# Designing a minibinder for a phage head-tail connector protein

The target is the phage gp6-like head-tail connector protein from the Bacillus cereus group.

Target sequence: MNDAQLLEEVKGYLRVDDDSNDPILLPLIEQAKAFITSSTGKEFSYKPLEVGCIKMLLSHWFDGNESQIPYGVKSLLTHLEYD

Starting binder: SPEVEAVLREIEEVIAEIEEVFETNEAVAKSEGLRQAFEELKEQVREADSLSSYRKALGYLEVLLEVLEAQ

Predicted structure:
């Protein structure tokens, strides 16, 4: 998977069907990748768990709740870090 | 409302599918992190109080199921 595919995965989850939101989504996706790598100490590698975390974060952050971490995200990242 | 009832049925179905993965996938069953994520998402359902909050909780459960099935 690459960043173009990741953007499409996130847009599909958010039900965004055009490119007009890409300038907002792309920086938030990069912020989510940075949050994940900071939290786990591991390189972002497009694992299904990492992509799932990005979808959950973007669902919150795209709605304007960008300072909040959704239910379950930290526990998923614990799995990635130690398992 | 019929819409809330429908979403709650979908939530129950996804929870059952997640439980099946915990019963049948050893790597998933051994993970404290994946189990804790599931418990937290179930708590989100219990705290939901509107159609939109139920739909958000369902979406997160669907993402978790997708993650678990890829393990």
């Amino acid at each position: 998977m690459n960043d173009a595919q990741l953007l499409e995965e996130v847009k599909g989850y958010l039900r965004v069907d055009d490119d007009s939101n890409d300038p907002i989504l792309l920086p938030l996706i990069e912020q989510a990748k940075a949050f994940i790598t900071s939290s786990t100490g591991k390189e972002f590698s497009y694992k299904p768990l990492e992509v799932g975390c990005i979808k959950m974060l973007l669902s919150h952050w795209f709605d304007g709740n960008e300072s909040q971490i959704p239910y379950g995200v930290k526990s998923l990242l614990t799995h990635l870090e130690y398992d | 409302s019929p819409e809330v009832e429908a979403v709650l049925r979908e939530i129950e179905e996804v929870i059952a599918e997640i439980e099946e993965v915990f019963e049948t996938n050893e790597a998933v069953a051994k993970s404290e992190g994946l189990r804790q994520a599931f418990e937290e998402l179930k708590e989100q359902v219990r705290e939901a109080d509107s159609l939109s909050s139920y739909r958000k909780a369902l979406g997160y459960l669907e993402v978790l199921l997708e993650v678990l099935e890829a393990q």

All structures here are computed models, and the outcomes drawn from them are predictions, not measurements.

## Along the binder's helices and loop

Q: The binder's Leu41 rests against the target's Tyr71, which the binder's Glu43 only grazes. What do Leu41→Ser and Glu43→Asp do together?

A: The modelled interface deteriorates, so the starting design remains the incumbent, the best so far. The mutant cannot be placed reliably on the target. Serine probably gives the tyrosine ring too little nonpolar cover, though either substitution could be responsible.

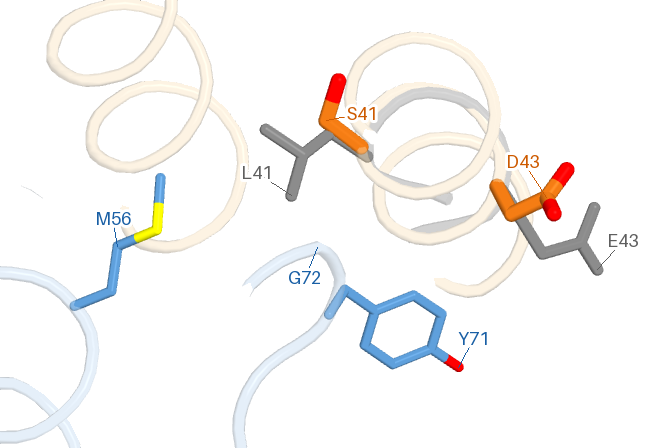
Leu41→Ser and Glu43→Asp near target Met56, Tyr71 and Gly72, with old side chains gray, new ones orange and target residues blue. The close-ups each come from a single predicted structure, whose polar contacts are dashed; the description keeps to bonds found in a majority of the models.

Q: Ser31, in a binder loop, hydrogen-bonds to the target's His79 and Asp83. How does Ser31→Tyr fare?

A: It makes the modelled interface deteriorate, leaving the binding geometry uncertain. Tyrosine keeps a hydroxyl but holds it much farther from the backbone, perhaps overshooting serine's partners.

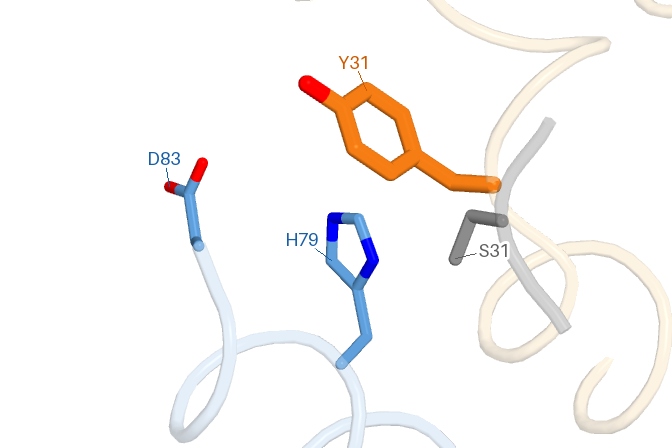
Ser31→Tyr beside target His79 and Asp83.

Q: The binder's Gln44, in helix 3, touches target Tyr71, and its Ala70, in helix 4, touches target Pro48. What follows from Gln44→Tyr with Ala70→Phe?

A: The modelled interface deteriorates, and no dependable arrangement emerges. One or both rings may be too bulky for the available space.

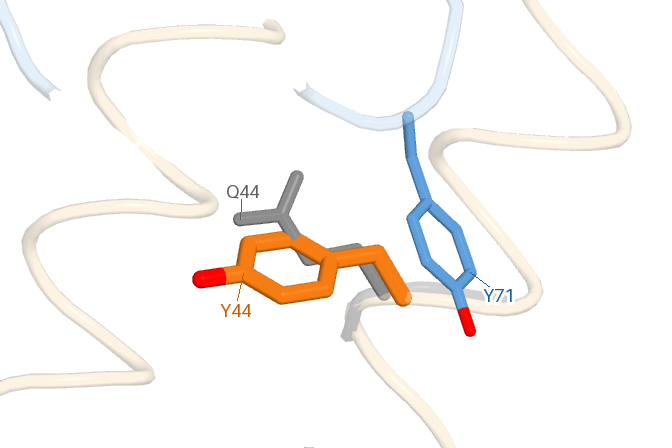
Gln44→Tyr next to target Tyr71.

Q: Target Leu76 meets the binder's Ala37 in helix 3 and, faintly, its Leu64 in helix 4. What happens with Ala37→Arg and Leu64→Glu?

A: A large deterioration of the modelled interface follows, with no trustworthy contacts to inspect. Both substitutions put charge near a hydrophobic side chain, a plausible cost because charged groups resist losing their surrounding water.

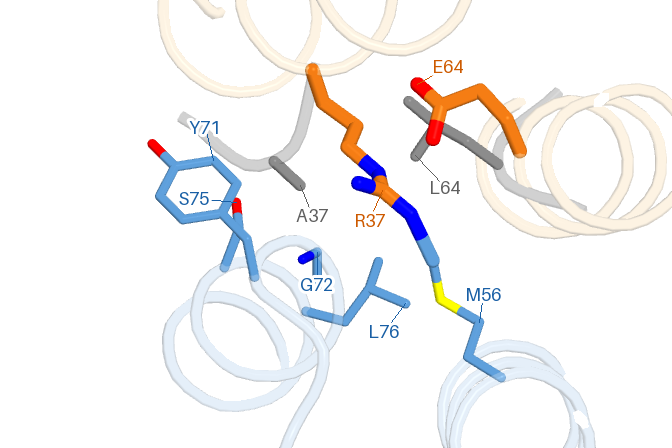
Ala37→Arg and Leu64→Glu with target Met56, Tyr71, Gly72, Ser75 and Leu76.

Q: The binder's Tyr60, in helix 4, lies against target Met56, Ser59 and Pro70, and hydrogen-bonds to target His60 and the Met56 backbone. What if Tyr60→Val accompanies Gln44→Trp, at the contact with target Tyr71?

A: The modelled interface deteriorates sharply, and the mutant's placement is unclear. Valine may leave a hollow where the ring was, or tryptophan may crowd its neighbour; this pair cannot separate the two.

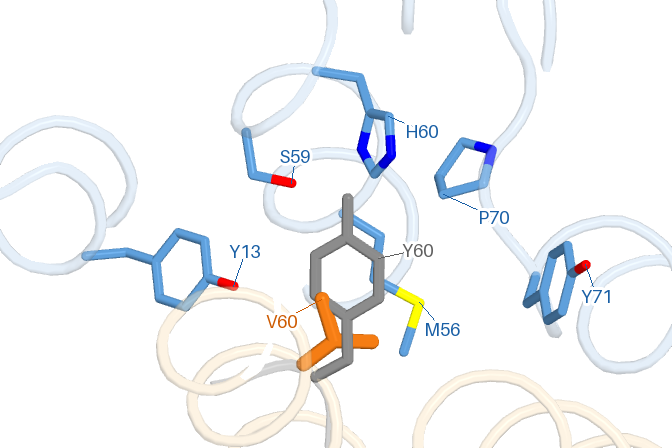
Tyr60→Val among target Tyr13, Met56, Ser59, His60, Pro70 and Tyr71.

Q: The binder's Gln36 leans on target Ser75, while the backbone of its Gly59 hydrogen-bonds to target Tyr13. What comes of Gln36→Ser plus Gly59→Ile?

A: Together they make the modelled interface deteriorate, and the complex is poorly defined. Isoleucine might block the close approach that glycine allows, although shortening residue 36 could also matter.

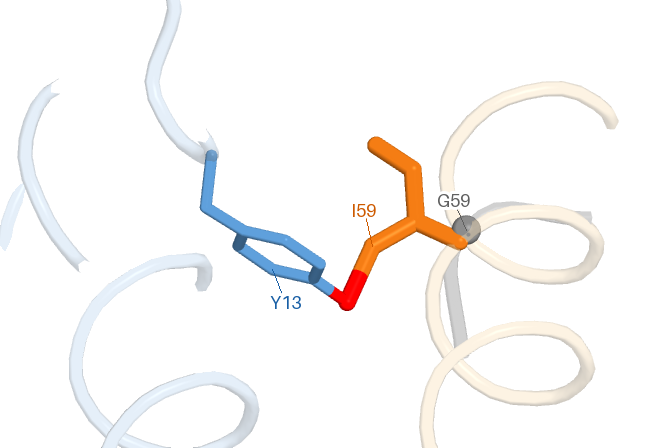
Gly59→Ile beside target Tyr13.

## The target's Tyr71 to Ser75 stretch

Q: Glu40, in the binder's helix 3, sits against target Gly72 and hydrogen-bonds to its backbone and to target Ser75. What does Glu40→Ser do?

A: The modelled interface deteriorates greatly. No reliable fit is found, but serine is presumably too short to reach the same partners.

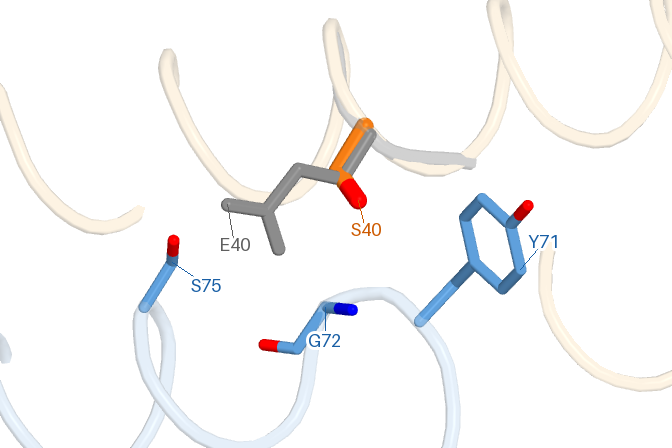
Glu40→Ser with target Tyr71, Gly72 and Ser75.

Q: Glu40→Arg offers the same target residues, Gly72 and Ser75, a long, positive side chain. How does it compare with the incumbent?

A: Here too the modelled interface deteriorates severely, without a credible binding arrangement. Glutamate accepts hydrogen bonds whereas arginine's side chain donates them, so length alone seems insufficient.

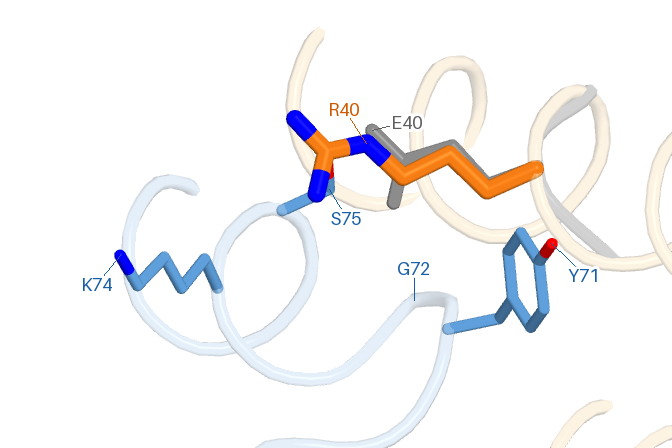
Glu40→Arg, laid onto the earlier design's pose, with target Tyr71, Gly72, Lys74 and Ser75.

Q: Histidine can both donate and accept hydrogen bonds. What does Glu40→His make of target Gly72 and Ser75?

A: The result is another steep deterioration of the modelled interface, with the contacts unresolved. Taken together, these replacements suggest that the site favors glutamate's combination of reach and negatively charged acceptor oxygens.

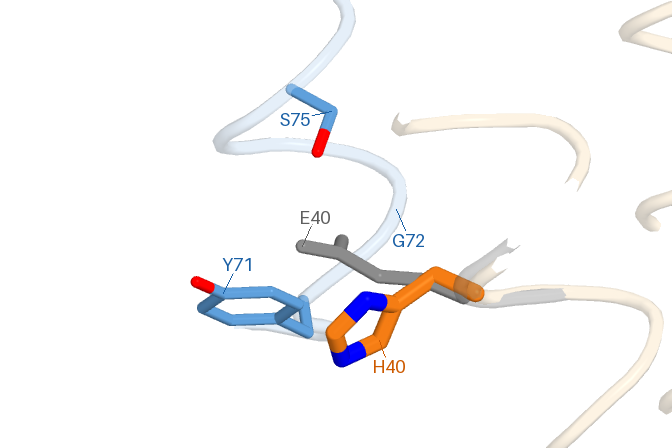
Glu40→His facing target Tyr71, Gly72 and Ser75.

Q: In binder helix 3, Gln36 touches target Ser75 and Leu41 touches target Tyr71. What is the effect of Gln36→Tyr with Leu41→Gln?

A: The modelled interface deteriorates markedly, and the binder has no settled position. Both mutants that make residue 41 polar lose ground, which hints at a hydrophobic role, but each carries a second substitution.

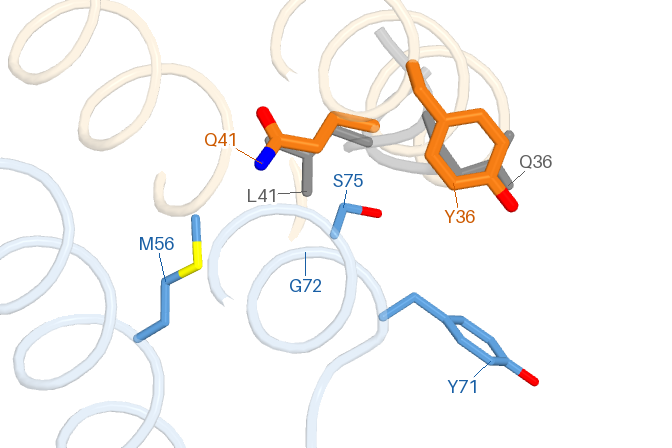
Leu41→Gln and Gln36→Tyr near target Met56, Tyr71, Gly72 and Ser75.

## Around the target's Met56 and His79

Q: The binder's Tyr60 contacts target Met56, Ser59 and Pro70, with hydrogen bonds to target His60 and the Met56 backbone. What happens when Tyr60→Phe removes its hydroxyl?

A: The modelled interface improves greatly, and this mutant becomes the incumbent. Phe60 gives up those hydrogen bonds but nestles against target Met56, Ser59, His60 and Pro70. Elsewhere, binder Lys56 gains a hydrogen bond to target His60, binder Glu40 meets target Tyr71, and binder Glu66 is no longer close to the like-charged target Glu9. The site probably suits a plain aromatic ring: a buried hydroxyl can cost more in lost hydration than its hydrogen bonds repay.

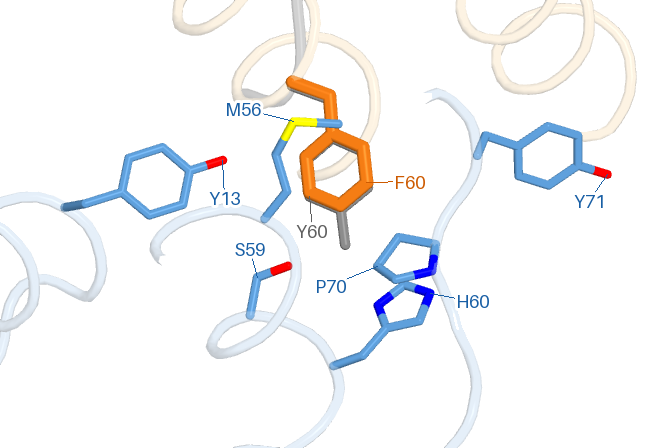
Tyr60→Phe among target Tyr13, Met56, Ser59, His60, Pro70 and Tyr71.

Q: Gln71, at the binder's C-terminus, hydrogen-bonds to target His79 in the incumbent. What does Gln71→Glu bring?

A: It improves the modelled interface and is carried forward alongside Phe60. Glu71 keeps the hydrogen bond and also lies against His79, although binder Lys56 loses a bond to the backbone of target Ser59. A carboxylate may partner histidine better than an amide of the same length.

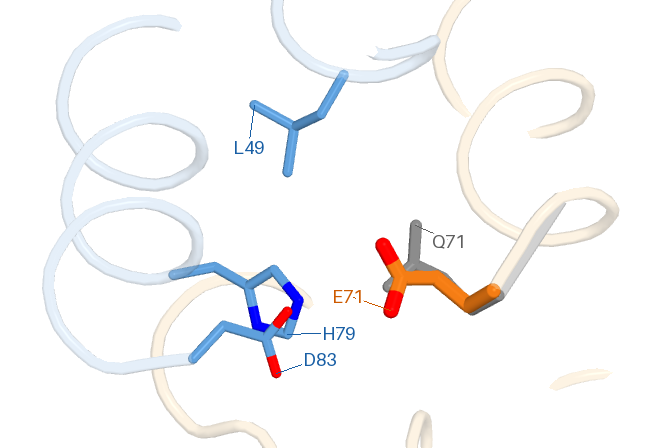
Gln71→Glu with target Leu49, His79 and Asp83.

Q: The binder's Phe60 touches target Met56, Ser59, His60 and Pro70, and its backbone hydrogen-bonds to target Tyr13. How does Phe60→Asp turn out?

A: The modelled interface deteriorates. Asp60 hydrogen-bonds to His60 but packs only against Met56. New contacts elsewhere, from binder Ala37, Leu41 and Lys56 to target Gly72, Met56 and Ser59 respectively, apparently do not make up for the missing ring.

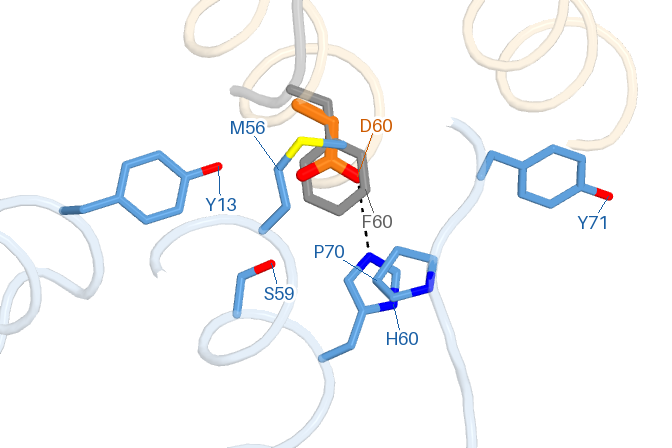
Phe60→Asp among target Tyr13, Met56, Ser59, His60, Pro70 and Tyr71.

Q: The binder's Glu71 both touches and hydrogen-bonds to target His79. What about Glu71→Asp, with the same charge on a shorter side chain?

A: With this substitution the modelled interface deteriorates sharply. Asp71 makes no lasting contact with the target, which suggests that the charge helps only when it can reach His79.

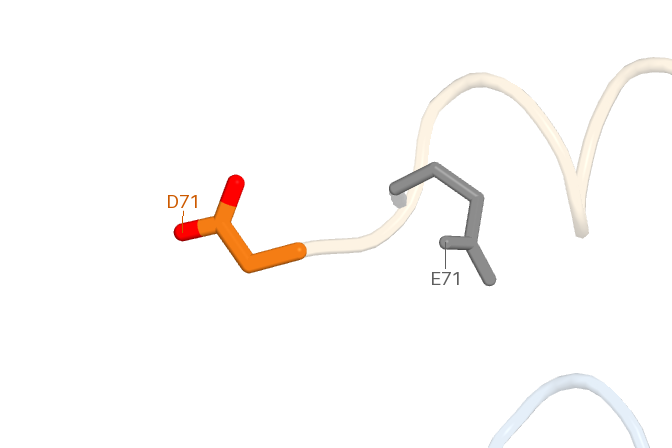
Glu71→Asp, with the old binder laid onto the new pose and no target residue close enough to draw.

Q: Gly33, in binder helix 3, only brushes target Ser75, Leu76 and His79, while Val67, in helix 4, rests on target Leu49. What do Gly33→Ala and Val67→Ile do?

A: The modelled interface improves, and both substitutions join the incumbent. Ala33 settles against target Thr78 and His79, and Ile67 reaches target Leu76 as well as Leu49. Each added carbon plausibly fills a small gap, and alanine also favors a helix more than glycine does, but the credit cannot be divided.

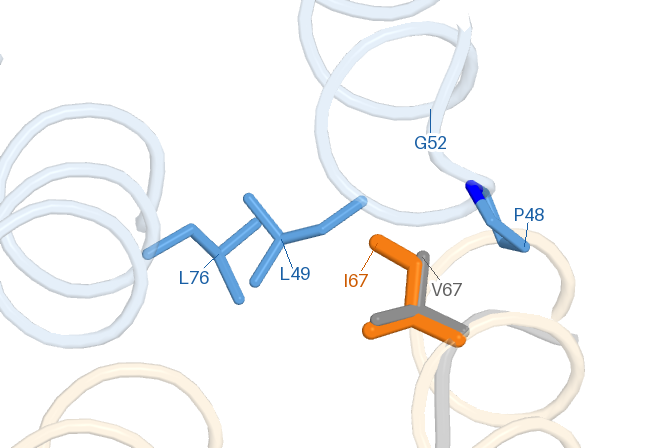
Val67→Ile with target Pro48, Leu49, Gly52 and Leu76.

Q: Binder Phe60 now contacts target Met56, Ser59 and Pro70, and binder Ile67 spans target Leu49 and Leu76. What results from Phe60→Asp with Ile67→Val?

A: This pair makes the modelled interface deteriorate. Val67 loses Leu76, while Asp60 keeps Met56 and hydrogen-bonds to target His60, which loses its bond to binder Lys56. Binder Leu41 picks up a contact with Met56. Reduced nonpolar packing is the likely cause; since Asp60 is already unfavorable alone, valine's share is unknown.

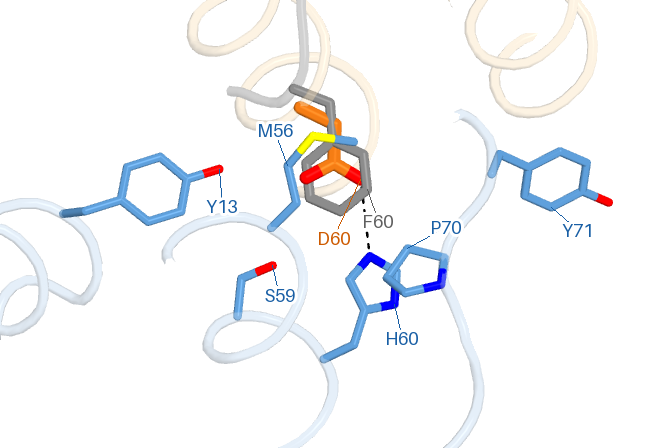
Phe60→Asp surrounded by target Tyr13, Met56, Ser59, His60, Pro70 and Tyr71.

## The target's Lys55 and the binder's acidic surface

Q: Glu66, in binder helix 4, forms a salt bridge with target Lys55. How does Glu66→Asp fare?

A: The modelled interface holds about level, and the incumbent stays. Asp66 has no persistent target contact, binder Phe60 loses touch with target Ser59, and binder Glu71 loses its hydrogen bond to target His79. The salt bridge may contribute little, but the contacts do not explain why all these losses are tolerated.

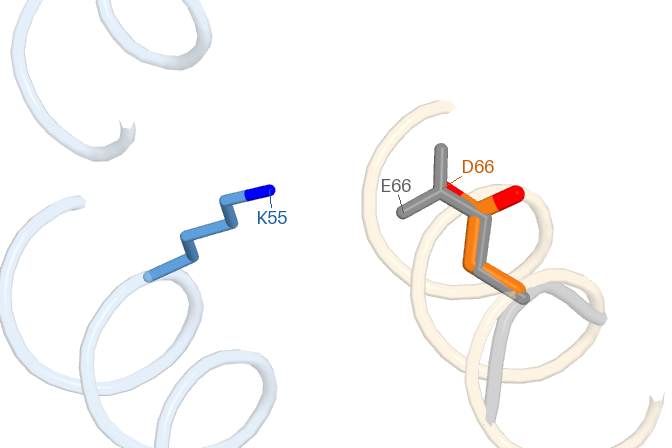
Glu66→Asp beside target Lys55.

Q: The binder's Glu12, in helix 1, and Glu39, in helix 3, have no stable contact with the target. What do Glu12→Ala and Glu39→Gln change?

A: They leave the modelled interface essentially unchanged and are not kept. Neither new residue engages the target, so these charges seem to matter little to predicted binding.

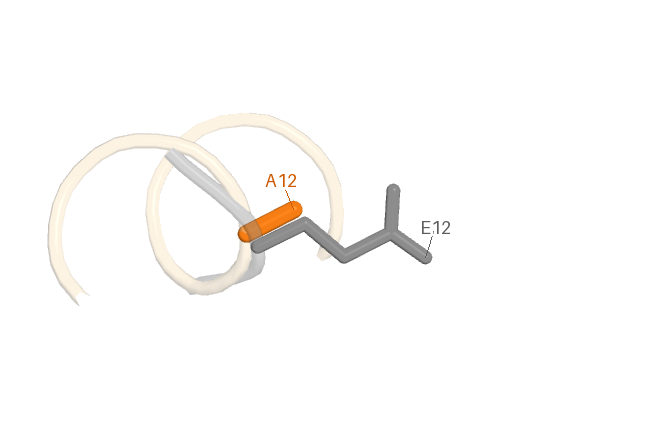
Glu12→Ala, with no target residue near enough to draw.

## The interface as a whole

The best design carries Gly33→Ala, Tyr60→Phe, Val67→Ile and Gln71→Glu. Its modelled interface improves greatly on the starting one and is predicted with confidence.

Final binder: SPEVEAVLREIEEVIAEIEEVFETNEAVAKSEALRQAFEELKEQVREADSLSSYRKALGFLEVLLEILEAE

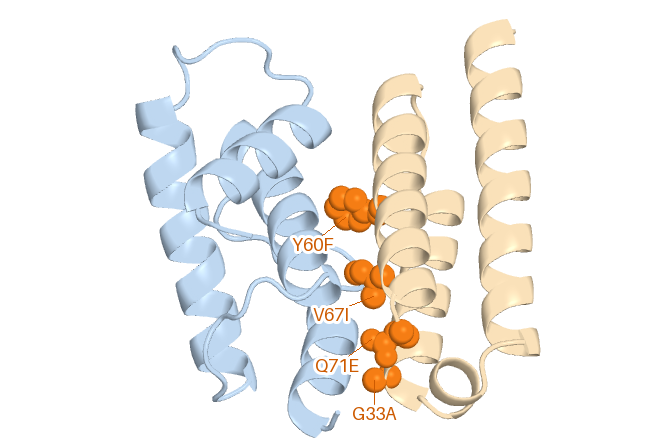
The whole final complex, with the target pale blue, the binder pale orange and side chains that differ from the start as orange spheres.

The predictions favor a binder that presents helices 3 and 4 with closely fitted nonpolar side chains. Phenylalanine is preferred at binder position 60, against target Met56, Ser59 and Pro70. Binder Ala33 and Ile67 are favored as a pair, the first by target Thr78 and His79, the second by target Leu49 and Leu76. Among polar contacts, the models favor glutamate at binder position 40 for target Gly72 and Ser75, and a small serine at 31 and glutamate at 71 for target His79, even though that glutamate lies near target Asp83.

The predictions disfavor shortening either of those glutamates, putting arginine or histidine at binder position 40, tyrosine at 31, or a hydroxyl or negative charge at 60. More tentatively, because the evidence comes from paired substitutions, they argue against charge at binder positions 37 and 64, polar residues at 41, and bulky ones at 44, 59 and 70.